Client: This site on a DUF2325 domain-containing protein from Clostridia offers a strand with backbone groups available for hydrogen bonding, flanked by helices bearing charged side chains. How can a nanobody displace water from such a polar surface and still satisfy it?

The target sequence is: MSVVIIGGLDRMNSHYKNICKKHGCKSKVFTQPPANFQNQIGNPDLIVVFTKTVAHKMLDVATLKAQRTGTAIKYCHSSSSGALDEVLSEHLAC

The starting nanobody is: QVQLQESGGGLVQAGGSLRLSCAASGNLSNIYSMGWYRQAPGKERELVASINTDGPIQYADSVKGRFTISRDNAKNTVYLQMNSLKPEDTAVYYCAAKRRLIYSPRYGSYGVLYYWGQGTQVTVSS

Folding the sequences together gives this model.
């Protein structure tokens, strides 16, 4: 399963990747907007947006991409390791 | 769970018309949107049309004025009337339903879950 993580804290980047790896997921983490962000999202199985710590432009791009392609998207106010762990656990249990 | 049954696909000449149907069954609580996506070989899946329970209808720019989505709430069925078909409309068409879920008050997490039909082929010959 591939996961794109959008927002969160820069210092947590490696932690987010490690949590995804523990769940058997490949991940890309975008804590700040790169050039050509909408192309770099690709076609993941899941998009996770940390809403408290996300640039508004990134939130809008991710939401529109998910809607346009029918990609599963989850929004989470907390950007902690526990929050990501719960989001992934709940998604995979479905 | 939600089950979506599609019908109405097929082969048609350019300029022709087809009508797709999608009947929904199962647990439909918190389903707030139904619609159609399509995927051509080698391309991303793309939204064609969607209809929200109390919100606006959306169409892809490429189909505006040619396709019409409608809903029969009594039958839990959505329809896609496709007119003036072009070879570029050739794709597998998927019915989709969207459910809004709130996962965690503790972390403030929520999401959109998609349910998919098995797809129906639409082929438009020139």
């Amino acid at each position: 399963m591939s996961v794109v993580i959008i927002g969160g804290l820069d210092r947590m980047n490696s932690h987010y990747k490690n949590i995804c790896k523990k769940h058997g997921c490949k991940s890309k983490v975008f804590t700040q907007p790169p050039a050509n962000f909408q192309n770099q999202i690709g076609n993941p199985d899941l998009i996770v947006v940390f809403t408290k710590t996300v640039a508004h432009k990134m939130l809008d791009v991710a939401t529109l991409k998910a809607q346009r392609t029918g990609t599963a998207i989850k929004y989470c106010h907390s950007s902690s390791s526990g929050a990501l762990d719960e989001v992934l656990s709940e998604h995979l249990a479905c | 769970q939600v089950q979506l049954q599609e019908s109405g696909g097929g082969l048609v000449q350019a300029g022709g018309s087809l009508r797709l149907s999608c009947a929904a069954s199962g647990n439909l609580s918190n389903i707030y949107s139904m619609g159609w996506y399509r995927q051509a070989p080698g391309k991303e899946r793309e939204l064609v049309a969607s209809i929200n329970t109390d919100g606006p209808i959306q169409y892809a720019d490429s189909v505006k004025g040619r396709f019409t989505i409608s809903r029969d709430n009594a039958k839990n069925t959505v329809y896609l009337q496709m007119n003036s078909l072009k070879p570029e409309d050739t794709a597998v068409y998927y019915c989709a339903a969207k459910r809004r879920l709130i996962y965690s008050p503790r972390y403030g997490s929520y999401g959109v879950l998609y349910y998919w039909g098995q797809g129906t082929q639409v082929t438009v010959s020139s």

Consultant: Every structure and binding outcome here comes from prediction, with nothing measured. Numbering runs sequentially along each chain. In the starting model, the binder's CDR3 loop pairs its backbone with target Ile73, Tyr75, His77 and Ser78, while its framework meets the stretch from target Lys65 to Gly70. Each design is compared with its parent, the best design up to that point.

Client: What do Y107P, G111L and Y114F do together?

Consultant: Binder Tyr107 forms backbone hydrogen bonds with target His77 and Ser78 and rests against Ser78, Gly82, Ala83 and Glu86. Gly111 grazes target Ile73 and Lys74, and Tyr114 covers target Gly70 and Thr71. The design comes out far behind in the prediction, with no reliable pose. Proline lacks an amide hydrogen and may disrupt the pairing, though no mutation is isolated.

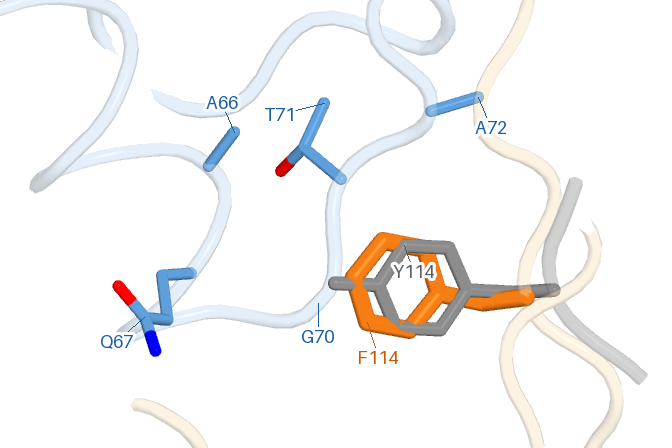
Y114F is shown near target Gly70 and Thr71, with the old side chain gray, the new one orange and target residues blue. Only one of the repeated predictions is pictured each time, with dashes for its possible hydrogen bonds; the text goes by what most predictions agree on, which may be fewer bonds.

Client: What about S109K, Y110S and Y114D?

Consultant: Ser109 touches target Cys76, Tyr110 pairs with and leans on target Tyr75, and Tyr114 sits over the target's Gly70 loop. The prediction puts this far behind, without a dependable placement. New charges at close contacts may be costly to strip of water.

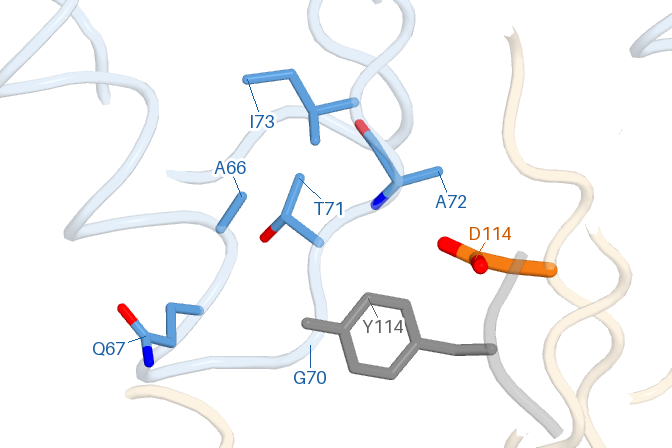
Y114D is shown with target Gly70, Thr71 and Ala72.

Client: And Y103G, V112I and L113K?

Consultant: Tyr103 lies against target Glu90, Val112 pairs with target Ile73, and Leu113 has no lasting contact. This design comes out ahead in the prediction and becomes the parent. Ile112 adds side-chain packing against target Ile73, and Lys113 hydrogen-bonds to the backbone of target Cys94. Gly103 hardly reaches target Glu90, and binder Gln58 loses its bond to target Gln67. The new contacts may help, but the credit cannot be divided.

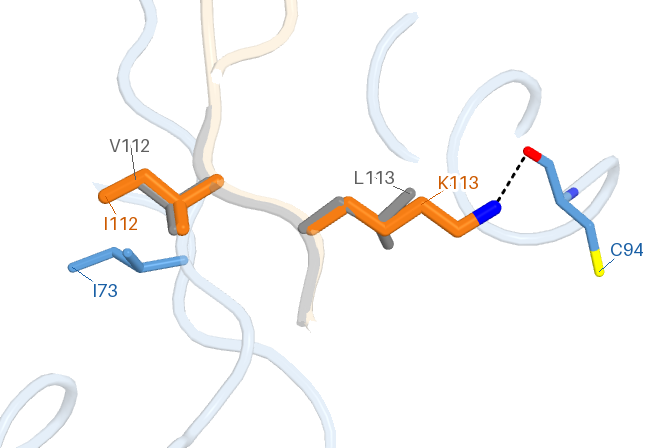
V112I and L113K are shown with target Ile73 and Cys94.

Client: How does Y110M fare alone?

Consultant: Tyr110 meets target Tyr75 through both backbone and side chain. The prediction is about level, so the parent stays. Methionine keeps both contacts, suggesting that the ring is dispensable.

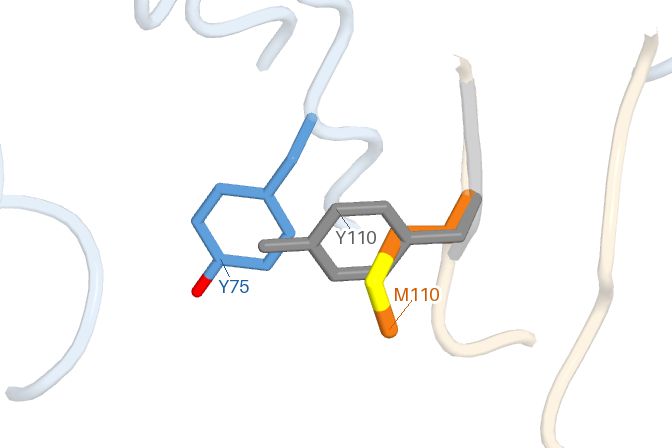
Y110M is shown beside target Tyr75.

Client: What happens with Y107P, Y110D and Y114Q?

Consultant: Tyr107 and Tyr110 pair with the target backbone. In this parent, Tyr114 covers target Gly70 through Ala72 and bonds to the backbone of Ala66. The design falls far behind in the prediction. No trustworthy pose emerges, so proline's effect on pairing is only one possible cause.

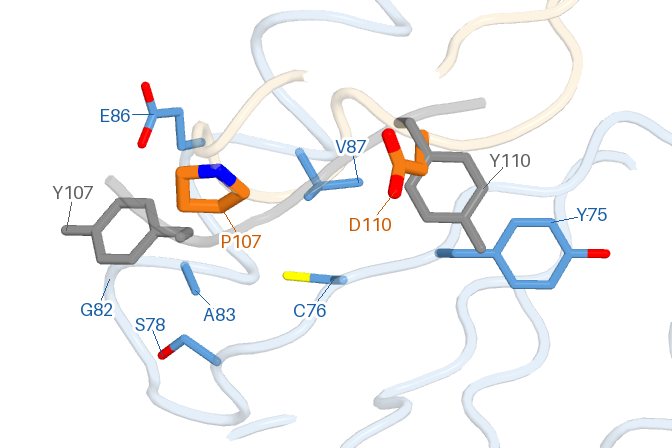
Y107P and Y110D are shown with target Tyr75, Ser78, Ala83 and Glu86.

Client: What of N52T with G108L?

Consultant: Asn52, in CDR2, makes no stable contact, while Gly108 pairs with the backbone of target His77. These come out roughly even with the parent and are not kept. Thr52 stays unengaged, and Leu108 retains the pairing while packing against His77. There seems to be room for a side chain, but little reward.

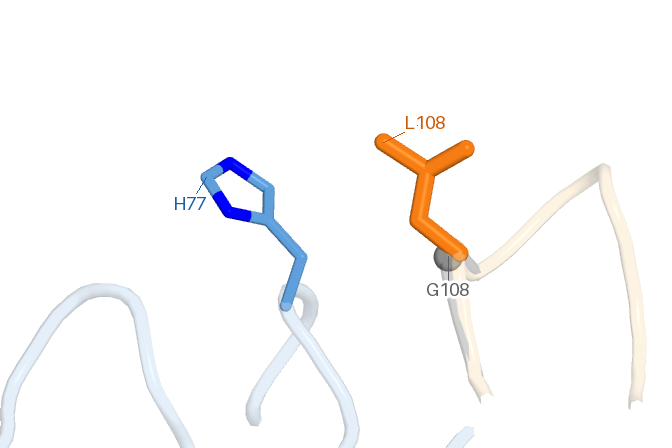
G108L is shown beside target His77.

Client: And Y110R?

Consultant: Tyr110 again starts against target Tyr75. The prediction shows little change, and the parent stands. Arginine preserves the backbone bond and packing, probably using its hydrocarbon stem much as methionine does.

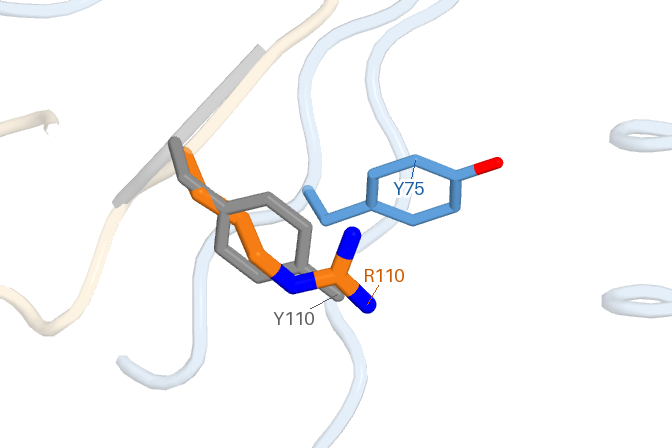
Y110R is shown with target Tyr75.

Client: How about S109M, Y110I and I112L?

Consultant: The original residues lie against target Cys76, Tyr75 and Ile73, respectively. In the prediction, this design lands far behind. Met109 reaches further, to target Glu86 and Val87, and Leu112 keeps its position's contacts. Ile110 retains only its backbone bond, and binder Lys113 releases target Cys94. Bulk at 109 may shift the loop, though the other mutations could contribute.

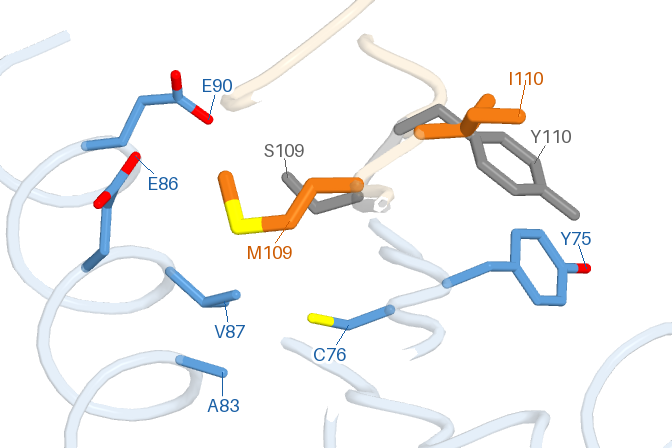
S109M and Y110I are shown with target Tyr75, Cys76, Glu86 and Val87.

Client: What do P105R and G111E give?

Consultant: Pro105 has no persistent contact, and Gly111 only brushes target Ile73 and Lys74. The pair comes out ahead in the prediction, and both are carried forward. Glu111 lies against target Lys74, forms a salt bridge with it and hydrogen-bonds to target His91. Arg105 finds no steady partner, and Lys113 loses its bond to target Cys94. Charge pairing at 111 is the likeliest explanation, although it is not isolated.

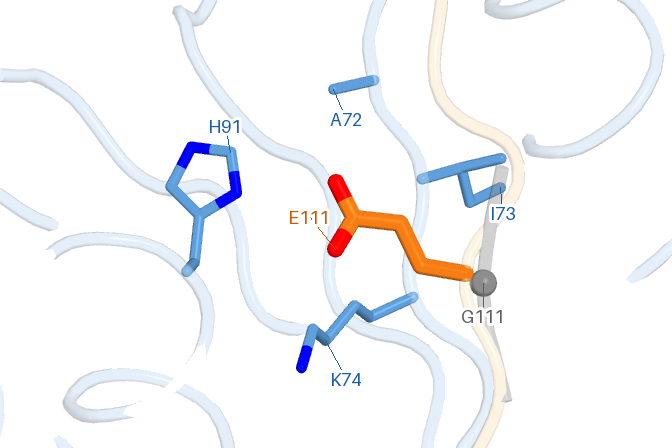
G111E is shown with target Lys74 and His91.

Client: And G103D with S109W?

Consultant: Gly103 skims target Glu90, and Ser109 sits against target Cys76. This ends up far behind in the prediction, with no convincing pose. Tryptophan may be too large, or aspartate may be repelled by the target's nearby glutamates.

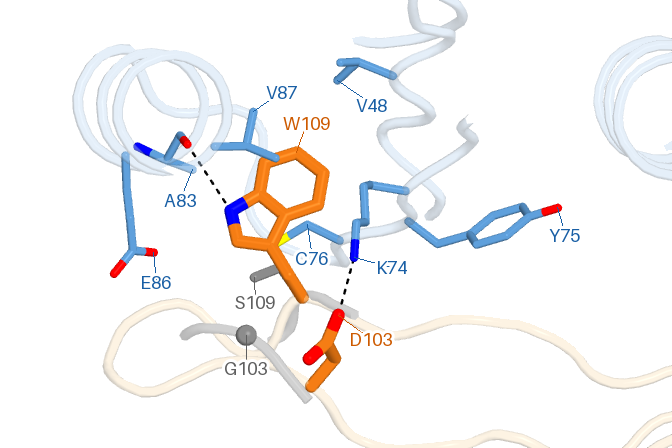
S109W and G103D are shown with target Cys76, Glu86 and Val87.

Client: What about Y107M and E111R?

Consultant: Tyr107 spans target Ser78, Gly82, Ala83 and Glu86, while Glu111 engages target Lys74 and His91. The prediction places the design far behind. Met107 keeps its backbone bonds but packs only against target Ala83, and Arg111 brings positive charge close to target Lys74. Binder Ser104 also loses its bond to target Glu86, and Tyr114 its packing against target Thr71. Repulsion and reduced packing plausibly both matter.

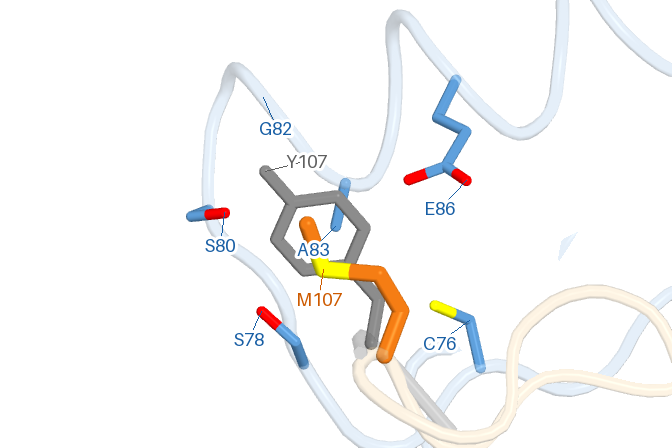
Y107M is shown with target Ser78, Gly82, Ala83 and Glu86.

Client: What does Y32E do?

Consultant: Tyr32, in CDR1, has no regular contact with the target. The mutation comes out ahead in the prediction and joins the parent. Glu32 makes no steady contact either. Elsewhere, Glu111 gains packing against target His91, and Tyr114 loses its bond to target Ala66. These contacts do not clearly explain the gain.

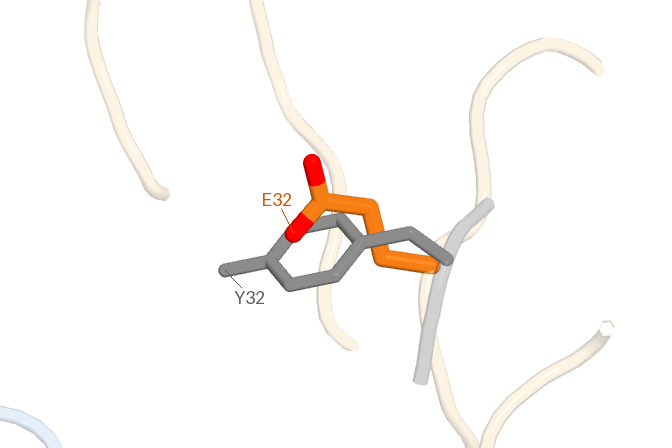
Y32E is shown with no target residue close enough to draw.

Client: And R99K, S104G and E111L?

Consultant: Arg99 lacks a steady partner, Ser104 hydrogen-bonds to target Glu86, and Glu111 holds target Lys74 and His91. Here the design comes out behind in the prediction. Lys99 remains unengaged, Gly104 bonds through its backbone to target Glu90 instead, and Leu111 merely rests on target Lys74. Losing the polar side-chain interactions is a likely cost.

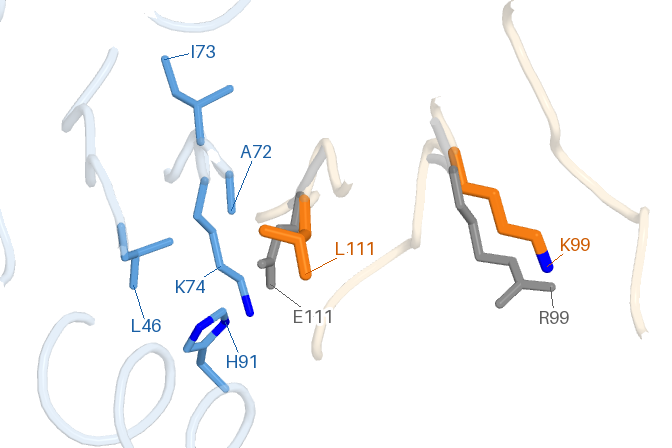
E111L and R99K are shown with target Lys74 and His91.

Client: How do S104G, Y107V and Y110L fare?

Consultant: Ser104 and Tyr107 both reach target Glu86, with Tyr107 also pairing to target His77 and Ser78; Tyr110 meets target Tyr75. The prediction leaves this behind the parent. Leu110 preserves its contacts, but Gly104 only grazes target Glu90, and Val107 just packs against Glu86. The backbone bonds at binder 107 and 108 disappear, as does Glu111's packing against target His91. A new salt bridge from binder Arg106 to target Glu86 apparently cannot offset the loosened pairing.

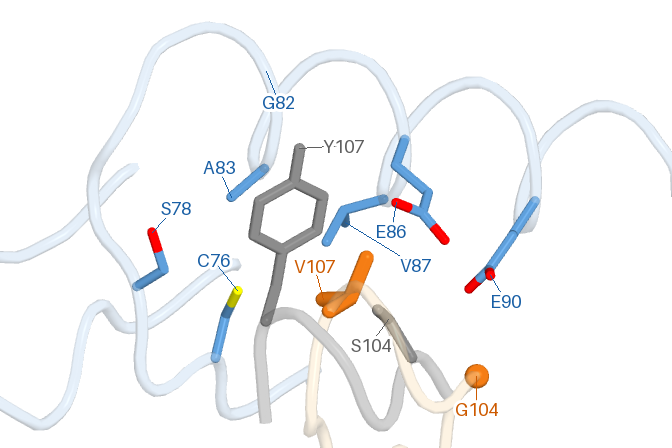
Y107V and S104G are shown with target Ser78, Glu86 and Glu90.

Client: What about S104N with S109A?

Consultant: Ser104 bonds to target Glu86, and Ser109 touches target Cys76. This pair comes out behind in the prediction. Both contacts survive, Asn104 adds packing, and binder Glu44 gains a salt bridge to target Arg68, while Glu111 stops packing against target His91. The contacts offer no clear explanation.

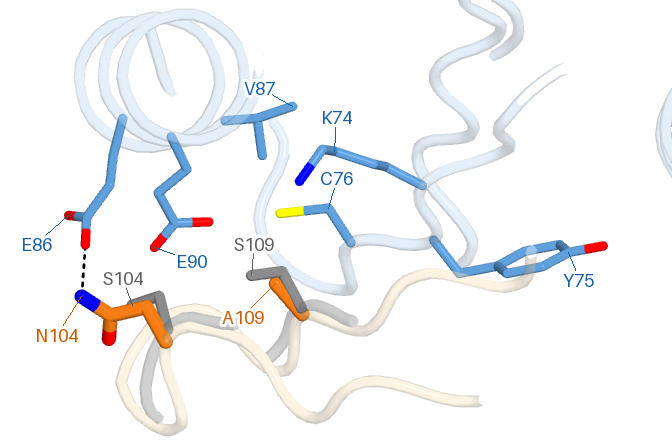
S109A and S104N are shown with target Cys76 and Glu86.

Client: And Y107V with Y114M?

Consultant: Tyr107 bridges target Ser78 and the helix beginning at Gly82; Tyr114 covers target Gly70 and Thr71. Together the mutations fall far behind in the prediction. Val107 keeps its backbone bonds this time and touches target Cys76, Ala83 and Glu86, while Met114 reaches only target Gly70. Salt bridges appear elsewhere, but seemingly cannot make up for losing one or both rings.

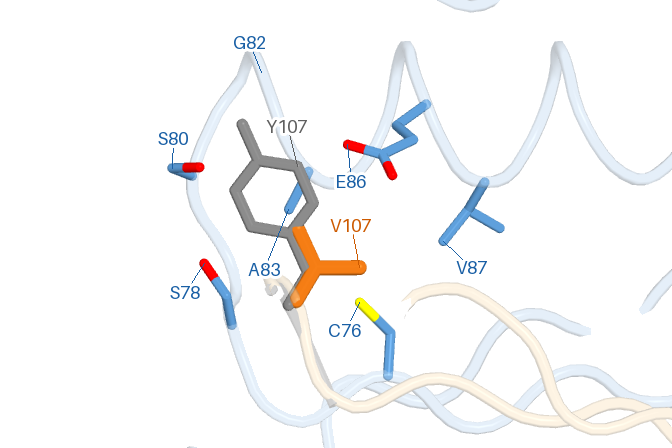
Y107V is shown with target Cys76, Ala83 and Glu86.

Client: What do Y107I and Y110E give?

Consultant: Tyr107 starts against that same helix, and Tyr110 against target Tyr75. The design comes out about level, leaving the parent in place. Ile107 keeps the backbone bonds and contacts target Cys76, Ser78, Ala83 and Glu86. Glu110 retains only backbone pairing, and binder Arg106 gains a salt bridge to target Glu86. Isoleucine seems an adequate substitute, at least in this combination.

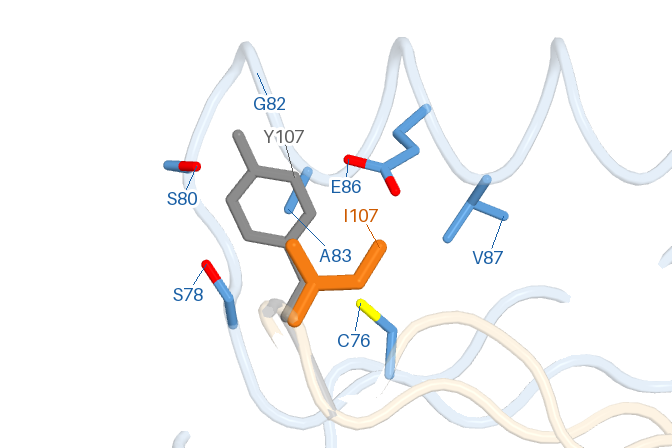
Y107I is shown with target Cys76, Ser78, Ala83 and Glu86.

Client: What about the reversal I112V?

Consultant: Ile112 pairs with and lies against target Ile73. The prediction is essentially unchanged, so isoleucine stays. Valine makes both contacts here, hinting that the earlier gain owes more to Y103G or L113K.

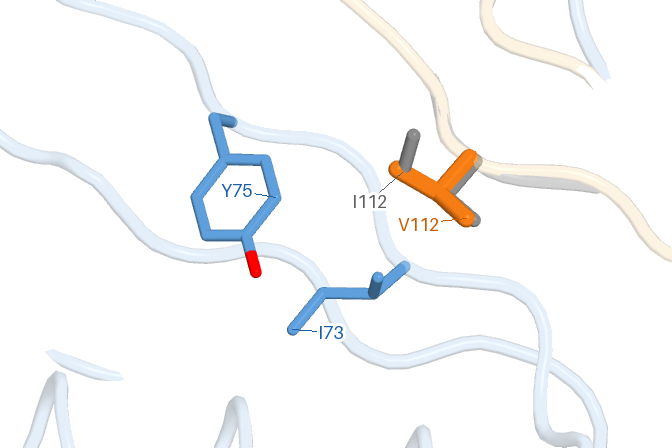
I112V is shown with target Ile73 and Tyr75.

Client: And Y114I?

Consultant: Tyr114 rests on target Gly70 and Thr71. This single mutation comes out far behind in the prediction. Ile114 still touches both, but packing is lost between binder Glu44 and target Thr69, and between binder Glu111 and target His91. Binder Gln58 regains its bond to target Gln67. A broad tyrosine ring may seat the binder in a way a branched side chain cannot.

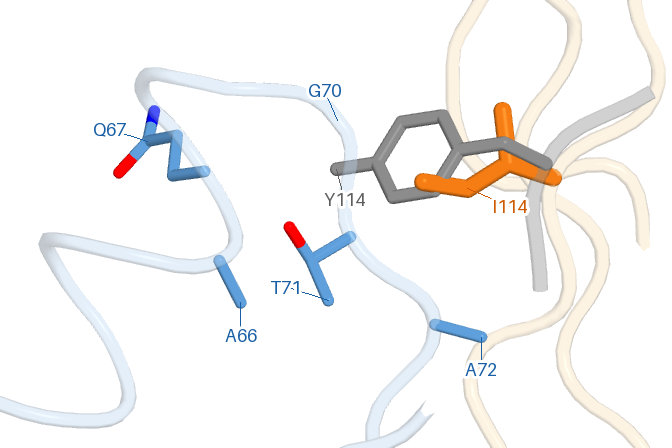
Y114I is shown with target Gly70 and Thr71.

Client: Which design is best overall?

Consultant: The one carrying Y32E, Y103G, P105R, G111E, V112I and L113K. It comes out far ahead of the start in the prediction, with a confidently modelled interface.

Its sequence is: QVQLQESGGGLVQAGGSLRLSCAASGNLSNIESMGWYRQAPGKERELVASINTDGPIQYADSVKGRFTISRDNAKNTVYLQMNSLKPEDTAVYYCAAKRRLIGSRRYGSYEIKYYWGQGTQVTVSS

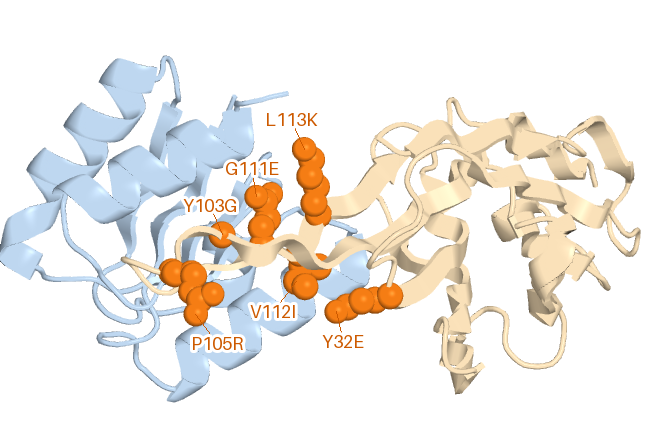
The final complex is shown with the target pale blue, the binder pale orange and side chains that differ from the start as orange spheres.

Client: So what does this target want from a binder?

Consultant: The predictions favor a CDR3 whose backbone at 107, 108, 110 and 112 pairs with the target between Ile73 and Ser78. Framework residues Tyr37, Glu44, Arg45, Leu47 and Trp116 cover the neighboring helix and loop, though no mutation tests them.

Among the binder's side chains, they favor tyrosine at 114, glutamate at 111 facing target Lys74 and His91, and small serines at 104 and 109. Position 107 suits tyrosine, or isoleucine alongside Glu110. Of these preferences, only that at 114 rests on a single mutation. Position 112 accepts valine or isoleucine, 110 tolerates varied chemistry, and glutamate is favored over tyrosine at 32 for unclear reasons.

The predictions argue against replacing Tyr114 and, less certainly because the mutations come in groups, against proline at 107, bulk at 109 and positive charge at 111.